Engineer: The target is a HicB-like antitoxin domain protein from Sutterellaceae, and the binder is a nanobody.

Target sequence: MRYPVAVWVENGAYSAEVPDLPGVITEADSIEELETMVQDAASGWMECELDDGRAIPSPTCIENYLSDEDYQDCTWMLVDIDMSKLSDKTERLNICLPSRALRRLDLLAAKSGESRSGFLAKTIYSLNG

Starting nanobody: QWQLVESGGGLVQAGGSLRLSCTASGFTFSSYLMGWYRQTAGNEREWVAFITPGGRTRYADSVKGRFTISRDNAKNTVYLQMNSLKPEDTAVYYCAASSGRYAGYDYGYDYWGQGTPVTVSS

Structure prediction before any mutation:
Amino acid sequence: MRYPVAVWVENGAYSAEVPDLPGVITEADSIEELETMVQDAASGWMECELDDGRAIPSPTCIENYLSDEDYQDCTWMLVDIDMSKLSDKTERLNICLPSRALRRLDLLAAKSGESRSGFLAKTIYSLNG
Amino acid sequence: QWQLVESGGGLVQAGGSLRLSCTASGFTFSSYLMGWYRQTAGNEREWVAFITPGGRTRYADSVKGRFTISRDNAKNTVYLQMNSLKPEDTAVYYCAASSGRYAGYDYGYDYWGQGTPVTVSS
């Protein structure tokens, strides 16, 4: 999803806010770095909102902010946020698996240098719907 | 060793005012972005306000017009003036500091205070 990002240039550094994601702010030395920093900050914000059971706001248009005193002296850019890559809190549960499946899971996880749960989560994220 | 120490919390009646302070040490306060967050039991922290090193301020919609963030670099202190308080403002309030080179949400703040409780009774 592409979010409008307000950008200020101060003392040779770029400062960015994401108005649709209240409280997101970051800074970088270049536009390329700024996009990465925005993606990281927005992802962290979204993780916290999801952990609290709140929905992620949809992006709005830049035009919504053109008359807002808070954003009068900024430049605008659009930044794509890939919500499929958000980190999530872990939940503890008990499950039953066939012994052969469990042994194969442990073998595959060890080959990847990952924990049982880490490998399982990564594998689930890579499966088609 | 860095420190952020909040103070000024307490019990207040609805419609009243409180002023929170957060005094910093162990880092160059004047170059840091400062923020206030609040948390109720069982919930994630909620952003309240931030102030940049240059004095640019922002507020969550729920507090805009009622709360004012400010800083005194000579005293290494950030303030949150809370007016027209409501019962839903009841929370533990935390100050936080970011060097400005990191994300400005809870993953990008370098330092967090211990929190100061605020209770607004109806």

How does the starting design sit?

Analyst: Every structure and binding change here is a computer prediction, with nothing measured. Numbering runs sequentially along each chain, not by an antibody scheme.

CDR2 faces an acidic patch, where binder R56 pairs with target E17, and R58 with target E17 and D70. The binder's framework K64 also reaches D70. Binder L33, W47 and F50 together cover target P22, G23 and I25. In CDR3, R101 pairs with target D29, while Y105 and Y107 lie along the target helix bearing G44, W45 and C48.

Engineer: Binder F50 rests against target E17, G23 and I25. Should I prioritize F50D when choosing binders to make?

Analyst: No, deprioritize it; predicted binding falls sharply. The aspartate only grazes target I25, and the nanobody shifts position. The likely cost is losing an aromatic cover while placing a negative charge near target E17.

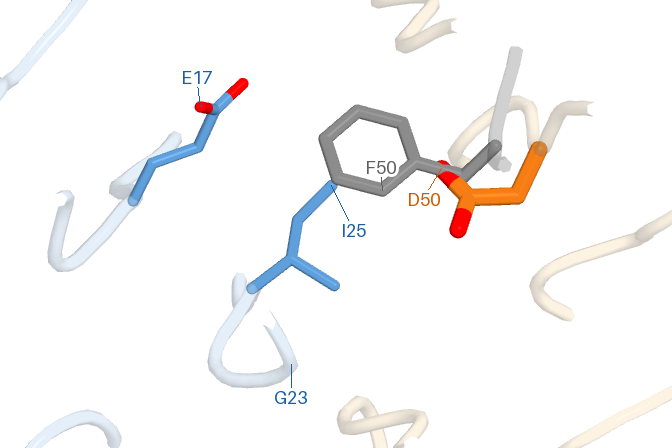
F50D is shown with target E17, G23 and I25, with the old side chain in gray, the new one in orange and target residues in blue. These views use one predicted model apiece and draw its polar contacts as dashes; a bond that most other predictions lack is treated as absent in the text.

Engineer: Binder Y105 lies against target W45 and C48, and Y107 against target G44. Does Y105I with Y107T hurt or help binding?

Analyst: Neither, in the model, so the starting design remains the current lead. I105 keeps the same partners, and T107 meets target C48. The smaller residues seem to offer comparable packing on this helix.

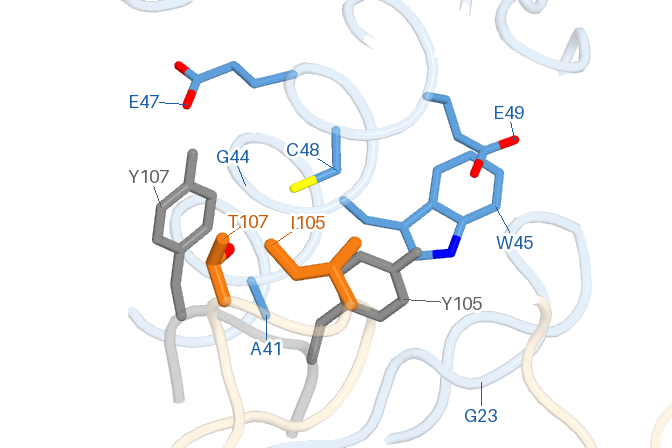
Y105I and Y107T are shown with target residues including G44, W45 and C48.

Engineer: Binder R58 forms salt bridges with target E17 and D70 and hydrogen bonds to the D70 backbone. Y102, in CDR3, skims target I25, T26 and M37. Would the mutant with R58Y and Y102T bind more weakly than the current lead, or more strongly?

Analyst: Much more weakly, by prediction. Y58 lies on target E17 and I25 without the salt bridges or backbone bond. T102 hydrogen bonds to target T26 and touches A41. I suspect the lost arginine, though the mutations aren't separated here.

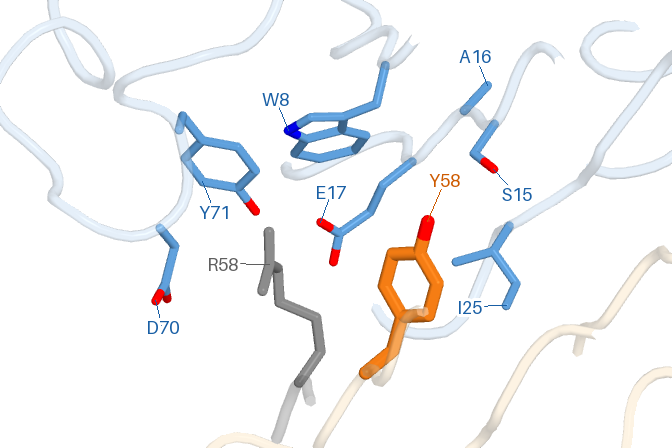
R58Y is shown with target residues including E17, I25 and D70.

Engineer: In CDR1, L33 touches target I25, and in CDR3, G104 just brushes target G23, I25 and A41. Any binding penalty from L33W with G104F?

Analyst: Yes, a large predicted penalty. W33 keeps target I25 and hydrogen bonds to E27, while F104 settles against target G23 and W45. Binder W47, however, loses its contact with G23. The added bulk may disturb existing packing, but either mutation could be responsible.

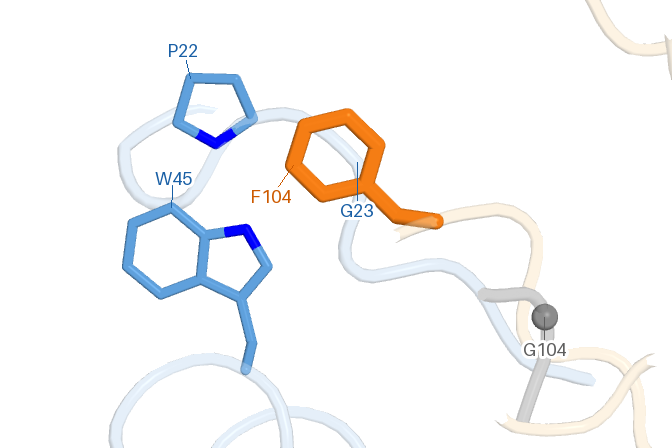
G104F is shown with target P22, G23 and W45, with the old binder overlaid on the new pose.

Engineer: Back to binder R58 and its pairing with target E17 and D70. Does R58W alone bind more tightly than the current lead?

Analyst: No, modelled binding is weaker. The tryptophan spreads over target W8, S15, E17 and I25 and hydrogen bonds to E17, but it leaves D70 and the pose moves. A broad neutral ring apparently cannot replace a positive charge between acidic residues.

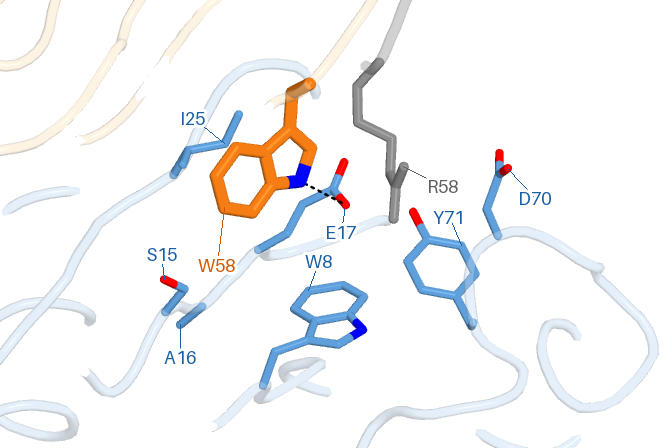
R58W is shown with target residues including W8, S15, E17, I25 and D70.

Engineer: Binder Y105 sits on target W45 and C48. Should Y105G be a priority?

Analyst: Yes, prioritize it; predicted binding rises, and this mutant becomes the current lead. The glycine hardly reaches target W45, but its neighbours find new partners. Binder R101 trades target D29 for E27, Y102 meets target T26, and Y107 hydrogen bonds to target D40. Removing the side chain probably gives CDR3 the room or flexibility to settle better.

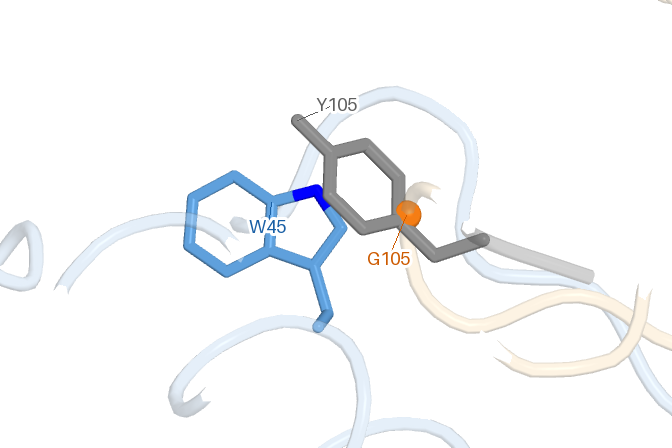
Y105G is shown with target W45, with the old binder overlaid on the new pose.

Engineer: Next door, binder D106 makes only glancing contact with target C48. Tell me whether D106Y hurts or helps.

Analyst: It helps, according to the model, and joins Y105G in the current lead. Y106 rests on target C48 and D52 and hydrogen bonds to D52. Binder Y107 moves its hydrogen bond from target D40 to D51. Tyrosine plausibly suits this acidic end of the helix because it removes a negative charge while adding a ring and a hydrogen bond donor.

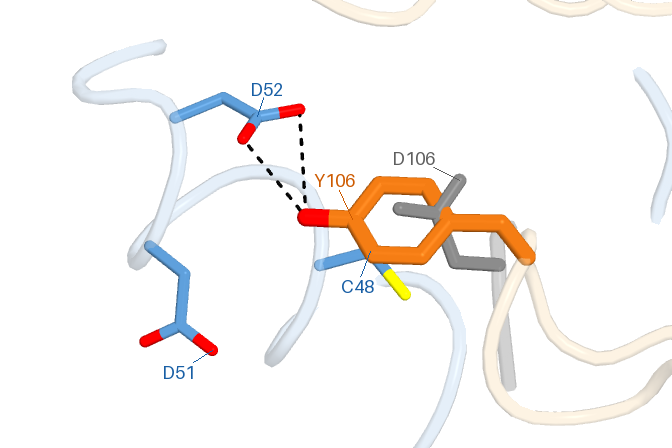
D106Y is shown with target C48, D51 and D52.

Engineer: Binder G105 now grazes target W45 and C48, while G108, also in CDR3, has no lasting contact. Would G105A with G108A bind more weakly or more strongly?

Analyst: More weakly, the model suggests. A105 only skims target G44, W45 and C48, and A108 still has no partner. The backbone hydrogen bond between binder G104 and target W45 disappears, as does the bond from Y106 to target D52. The loop may need glycine's freedom at one or both positions.

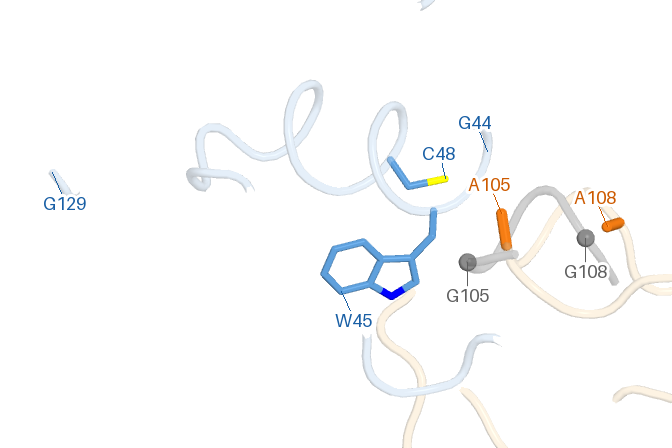
G105A and G108A are shown with target residues including G44, W45 and C48.

Engineer: In the current lead, R58 touches target W8, pairs with E17 and hydrogen bonds to the D70 backbone. Is there a penalty for R58K?

Analyst: Yes, a heavy one is predicted. Lysine keeps the salt bridge to target E17, touches D70 and hydrogen bonds to Y71, but the D70 backbone bond goes. The pose changes, and binder W47 comes off target P22 and G23. Charge alone seems insufficient; arginine's branched tip can donate hydrogen bonds over a wider span.

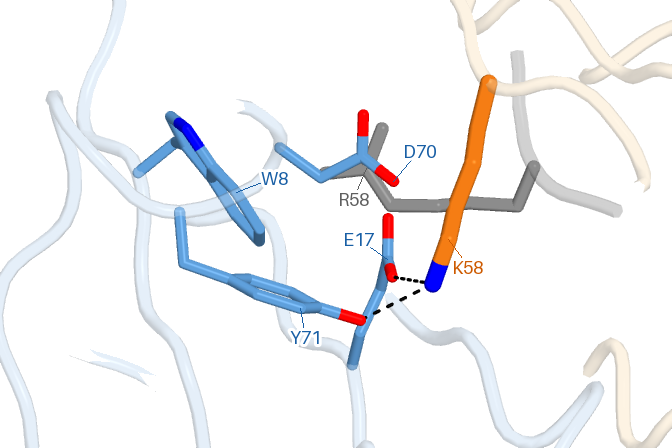
R58K is shown with target W8, E17, D70 and Y71.

Engineer: Take that same R58, between target E17 and D70, and CDR3's Y109, which has no consistent partner. Does the mutant with R58Q and Y109W bind more tightly?

Analyst: No, computed binding is weaker. Q58 touches target E17 and hydrogen bonds to the backbone of G23 and V24, while W109 also finds no partner. Losing the arginine's hold on target E17 and D70 is the likelier cause, although Y109W could act indirectly.

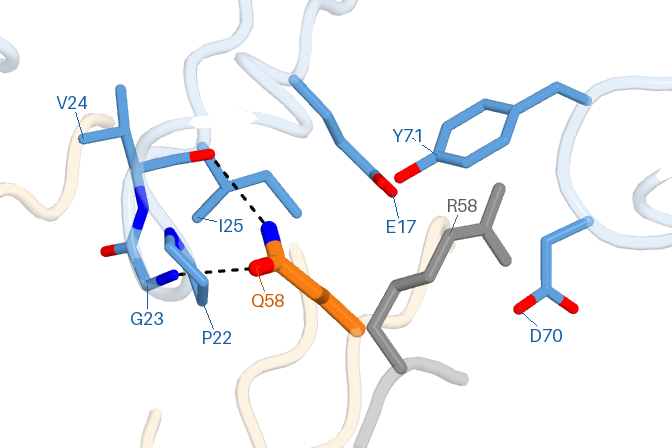
R58Q is shown with target residues including E17, G23, V24 and D70.

Engineer: G54, in CDR2, makes no regular contact. Binder Y107 lies on target E47 and C48 and hydrogen bonds to D51. Should I prioritize G54E with Y107R?

Analyst: Yes; expected binding rises, and both mutations enter the current lead. R107 forms a salt bridge with target D51, bonds to the E47 backbone and stays against C48. E54 hydrogen bonds to target N11, though it sits near the like charge of target E10. Binder R101 also gains backbone bonds with target T26 and E27. Arginine looks well matched to the acidic helix, but the credit belongs to the pair.

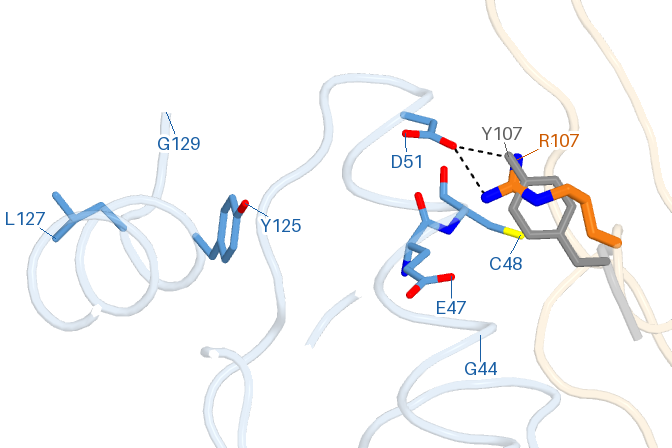
Y107R is shown with target residues including E47, C48 and D51.

Engineer: Binder Y102 now nestles against target T26, M37 and A41 and hydrogen bonds to D40. Does Y102H hurt or help?

Analyst: Neither, as modelled, so the current lead keeps tyrosine. Histidine retains those contacts and adds a hydrogen bond to target T26, while binder R101 loses its backbone bond to target E27. Either polar ring appears able to fill this spot.

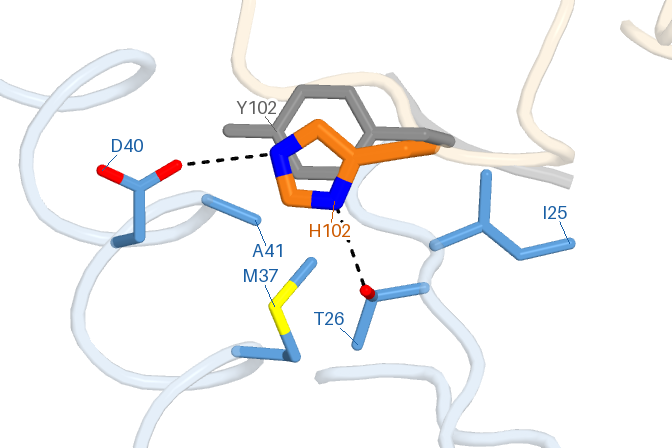
Y102H is shown with target I25, T26, M37, D40 and A41.

Engineer: In this lead, R58 has salt bridges to both target E17 and D70, plus the D70 backbone bond. Would R58K bind more weakly or more strongly here?

Analyst: More weakly, by prediction, though the drop is smaller than before. K58 touches target E17, D70 and Y71 but pairs only with E17. Binder Y102 also loses its bond to target D40. Again, lysine seems unable to reproduce arginine's grip on D70.

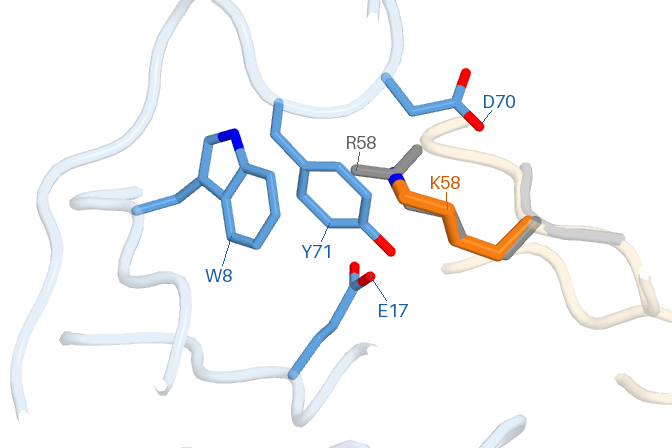
R58K is shown among target W8, E17, D70 and Y71.

Engineer: In CDR3, A103 bonds backbone to backbone with target I25, and R107 engages target E47, C48 and D51. Any penalty from A103L with R107I?

Analyst: Yes, the model gives a penalty. L103 keeps the backbone bond and adds packing against target I25. I107 touches target G44 and C48 but cannot make arginine's polar contacts, and binder R101 loses its backbone bonds with target T26 and E27. Those losses probably outweigh the new hydrophobic contact, though neither mutation is isolated.

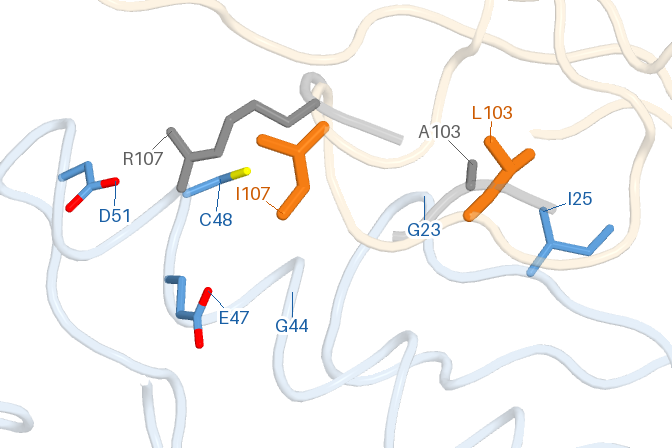
A103L and R107I are shown with target residues including I25, G44, C48 and D51.

Engineer: Binder G104 shares a backbone hydrogen bond with target W45, and G105 lightly brushes target W45 and C48. Does G104D with G105A bind more tightly than the current lead?

Analyst: No, predicted binding is far weaker. D104 presses against target A41, G44 and W45 without that bond, and A105 meets target C48. Binder R101 again loses its backbone bonds. A carboxylate on this largely nonpolar surface is probably costly, and the alanine may contribute too.

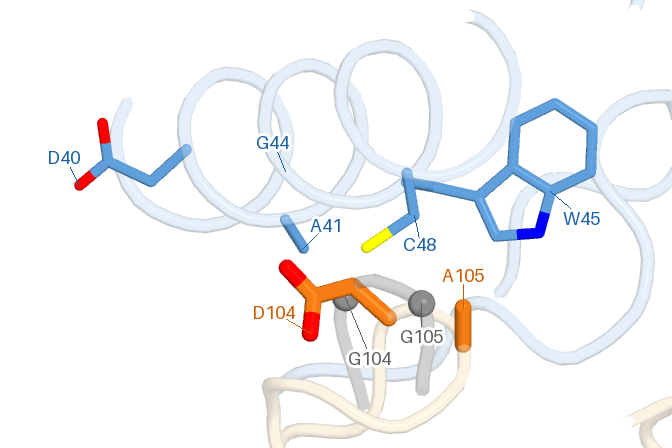
G104D and G105A are shown with target D40, A41, G44, W45 and C48.

Engineer: With binder G105 scarcely reaching target W45 and C48, should I prioritize G105W?

Analyst: No, deprioritize it; computed binding drops steeply. The tryptophan covers target A41, G44, W45 and C48, but binder R101 loses its backbone bonds with target T26 and E27. Bulk against the helix seems to pull another part of CDR3 off the target's strand.

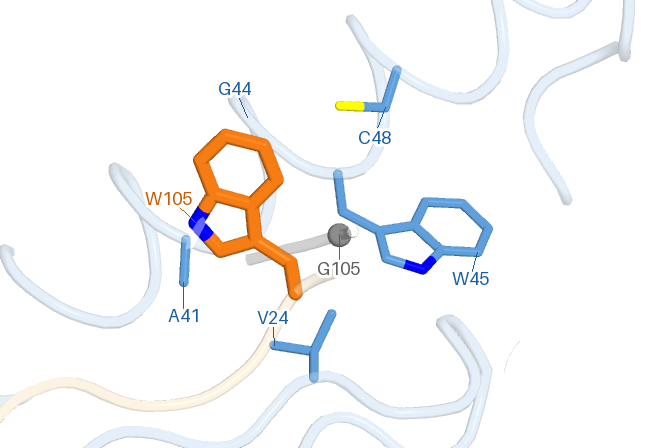
G105W is shown with target V24, A41, G44, W45 and C48.

Engineer: Return to binder G104 and its backbone bond with target W45. Does G104S hurt or help?

Analyst: Neither; predicted binding is about the same, and the current lead keeps glycine. Serine preserves the bond and touches target A41, while binder F50 loses contact with target E17. There appears to be room here for a small, uncharged side chain.

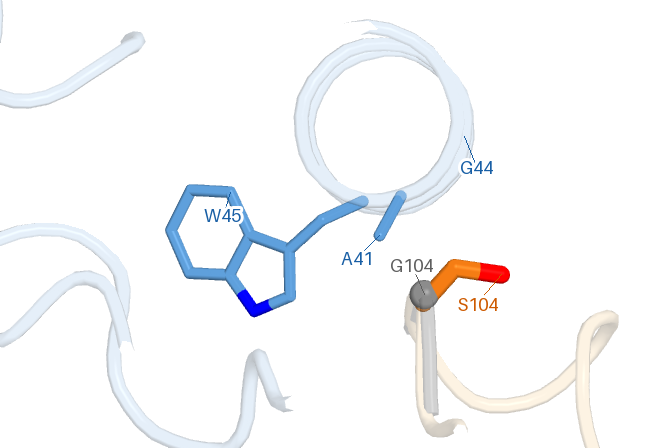
G104S is shown with target A41, G44 and W45.

Engineer: And G105M, replacing the glycine that skims target W45 and C48? Weaker than the current lead, or stronger?

Analyst: Much weaker, the model predicts. Methionine lies against both residues, but binder G104 loses its backbone bond with target W45, and R101 loses those with target T26 and E27. Even a flexible side chain here apparently disrupts the loop's fit.

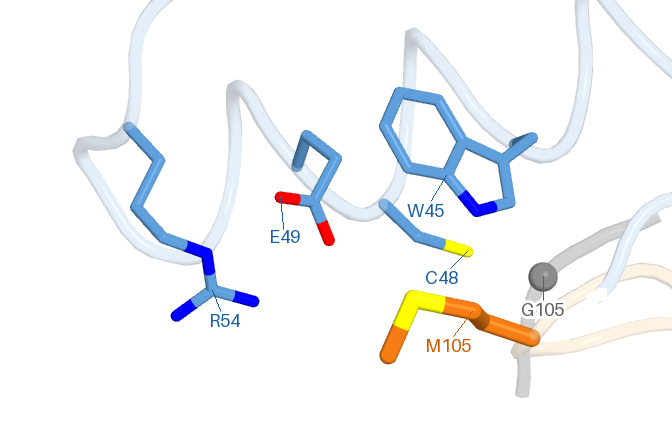
G105M is shown with target W45, C48, E49 and R54.

Engineer: Which design comes out best overall?

Analyst: The one carrying G54E, Y105G, D106Y and Y107R. It is predicted to bind far better than the starting design, and its interface is modelled with confidence.

Final sequence: QWQLVESGGGLVQAGGSLRLSCTASGFTFSSYLMGWYRQTAGNEREWVAFITPEGRTRYADSVKGRFTISRDNAKNTVYLQMNSLKPEDTAVYYCAASSGRYAGGYRGYDYWGQGTPVTVSS

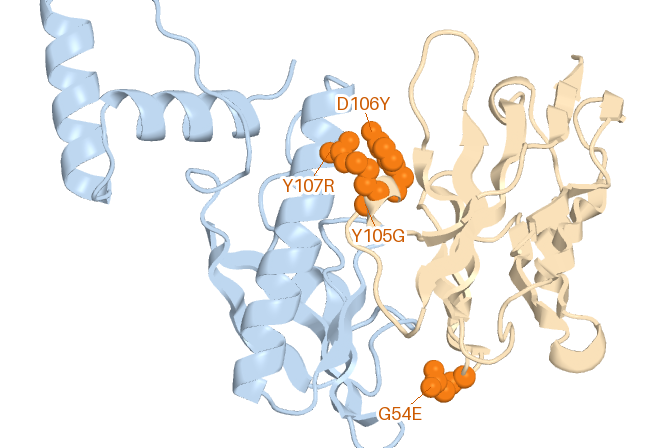
The whole final complex is shown with the target in pale blue, the binder in pale orange and the side chains that differ from the start as orange spheres.

Engineer: What does this target want from a binder?

Analyst: The predictions favor arginines facing its acidic patches, with aromatic packing between them. Binder R58 is the clearest case, spanning target E17 and D70; every mutant replacing it fares worse, even with lysine. Binder R56 and K64 support that patch, and W47 and F50 cover target P22, G23 and I25, though of these only F50 is probed by mutation.

In CDR3, they favor a backbone lying close enough to hydrogen bond, with R101 and A103 along the target strand from I25 to E27, and G104 at target W45. That goes with a polar ring such as tyrosine or histidine at binder position 102, glycine or serine at 104, and glycine at 105. Near target D51 and D52, they favor tyrosine at 106 and arginine at 107, the latter's gain being seen only alongside G54E.

They argue against aspartate at binder position 50, any of the tested replacements for R58, and bulk at 105. Large or acidic residues at 104 also look risky, though that evidence comes from paired mutations. Extra side-chain packing in CDR3 is a poor trade in these predictions when it costs the loop its backbone hydrogen bonds.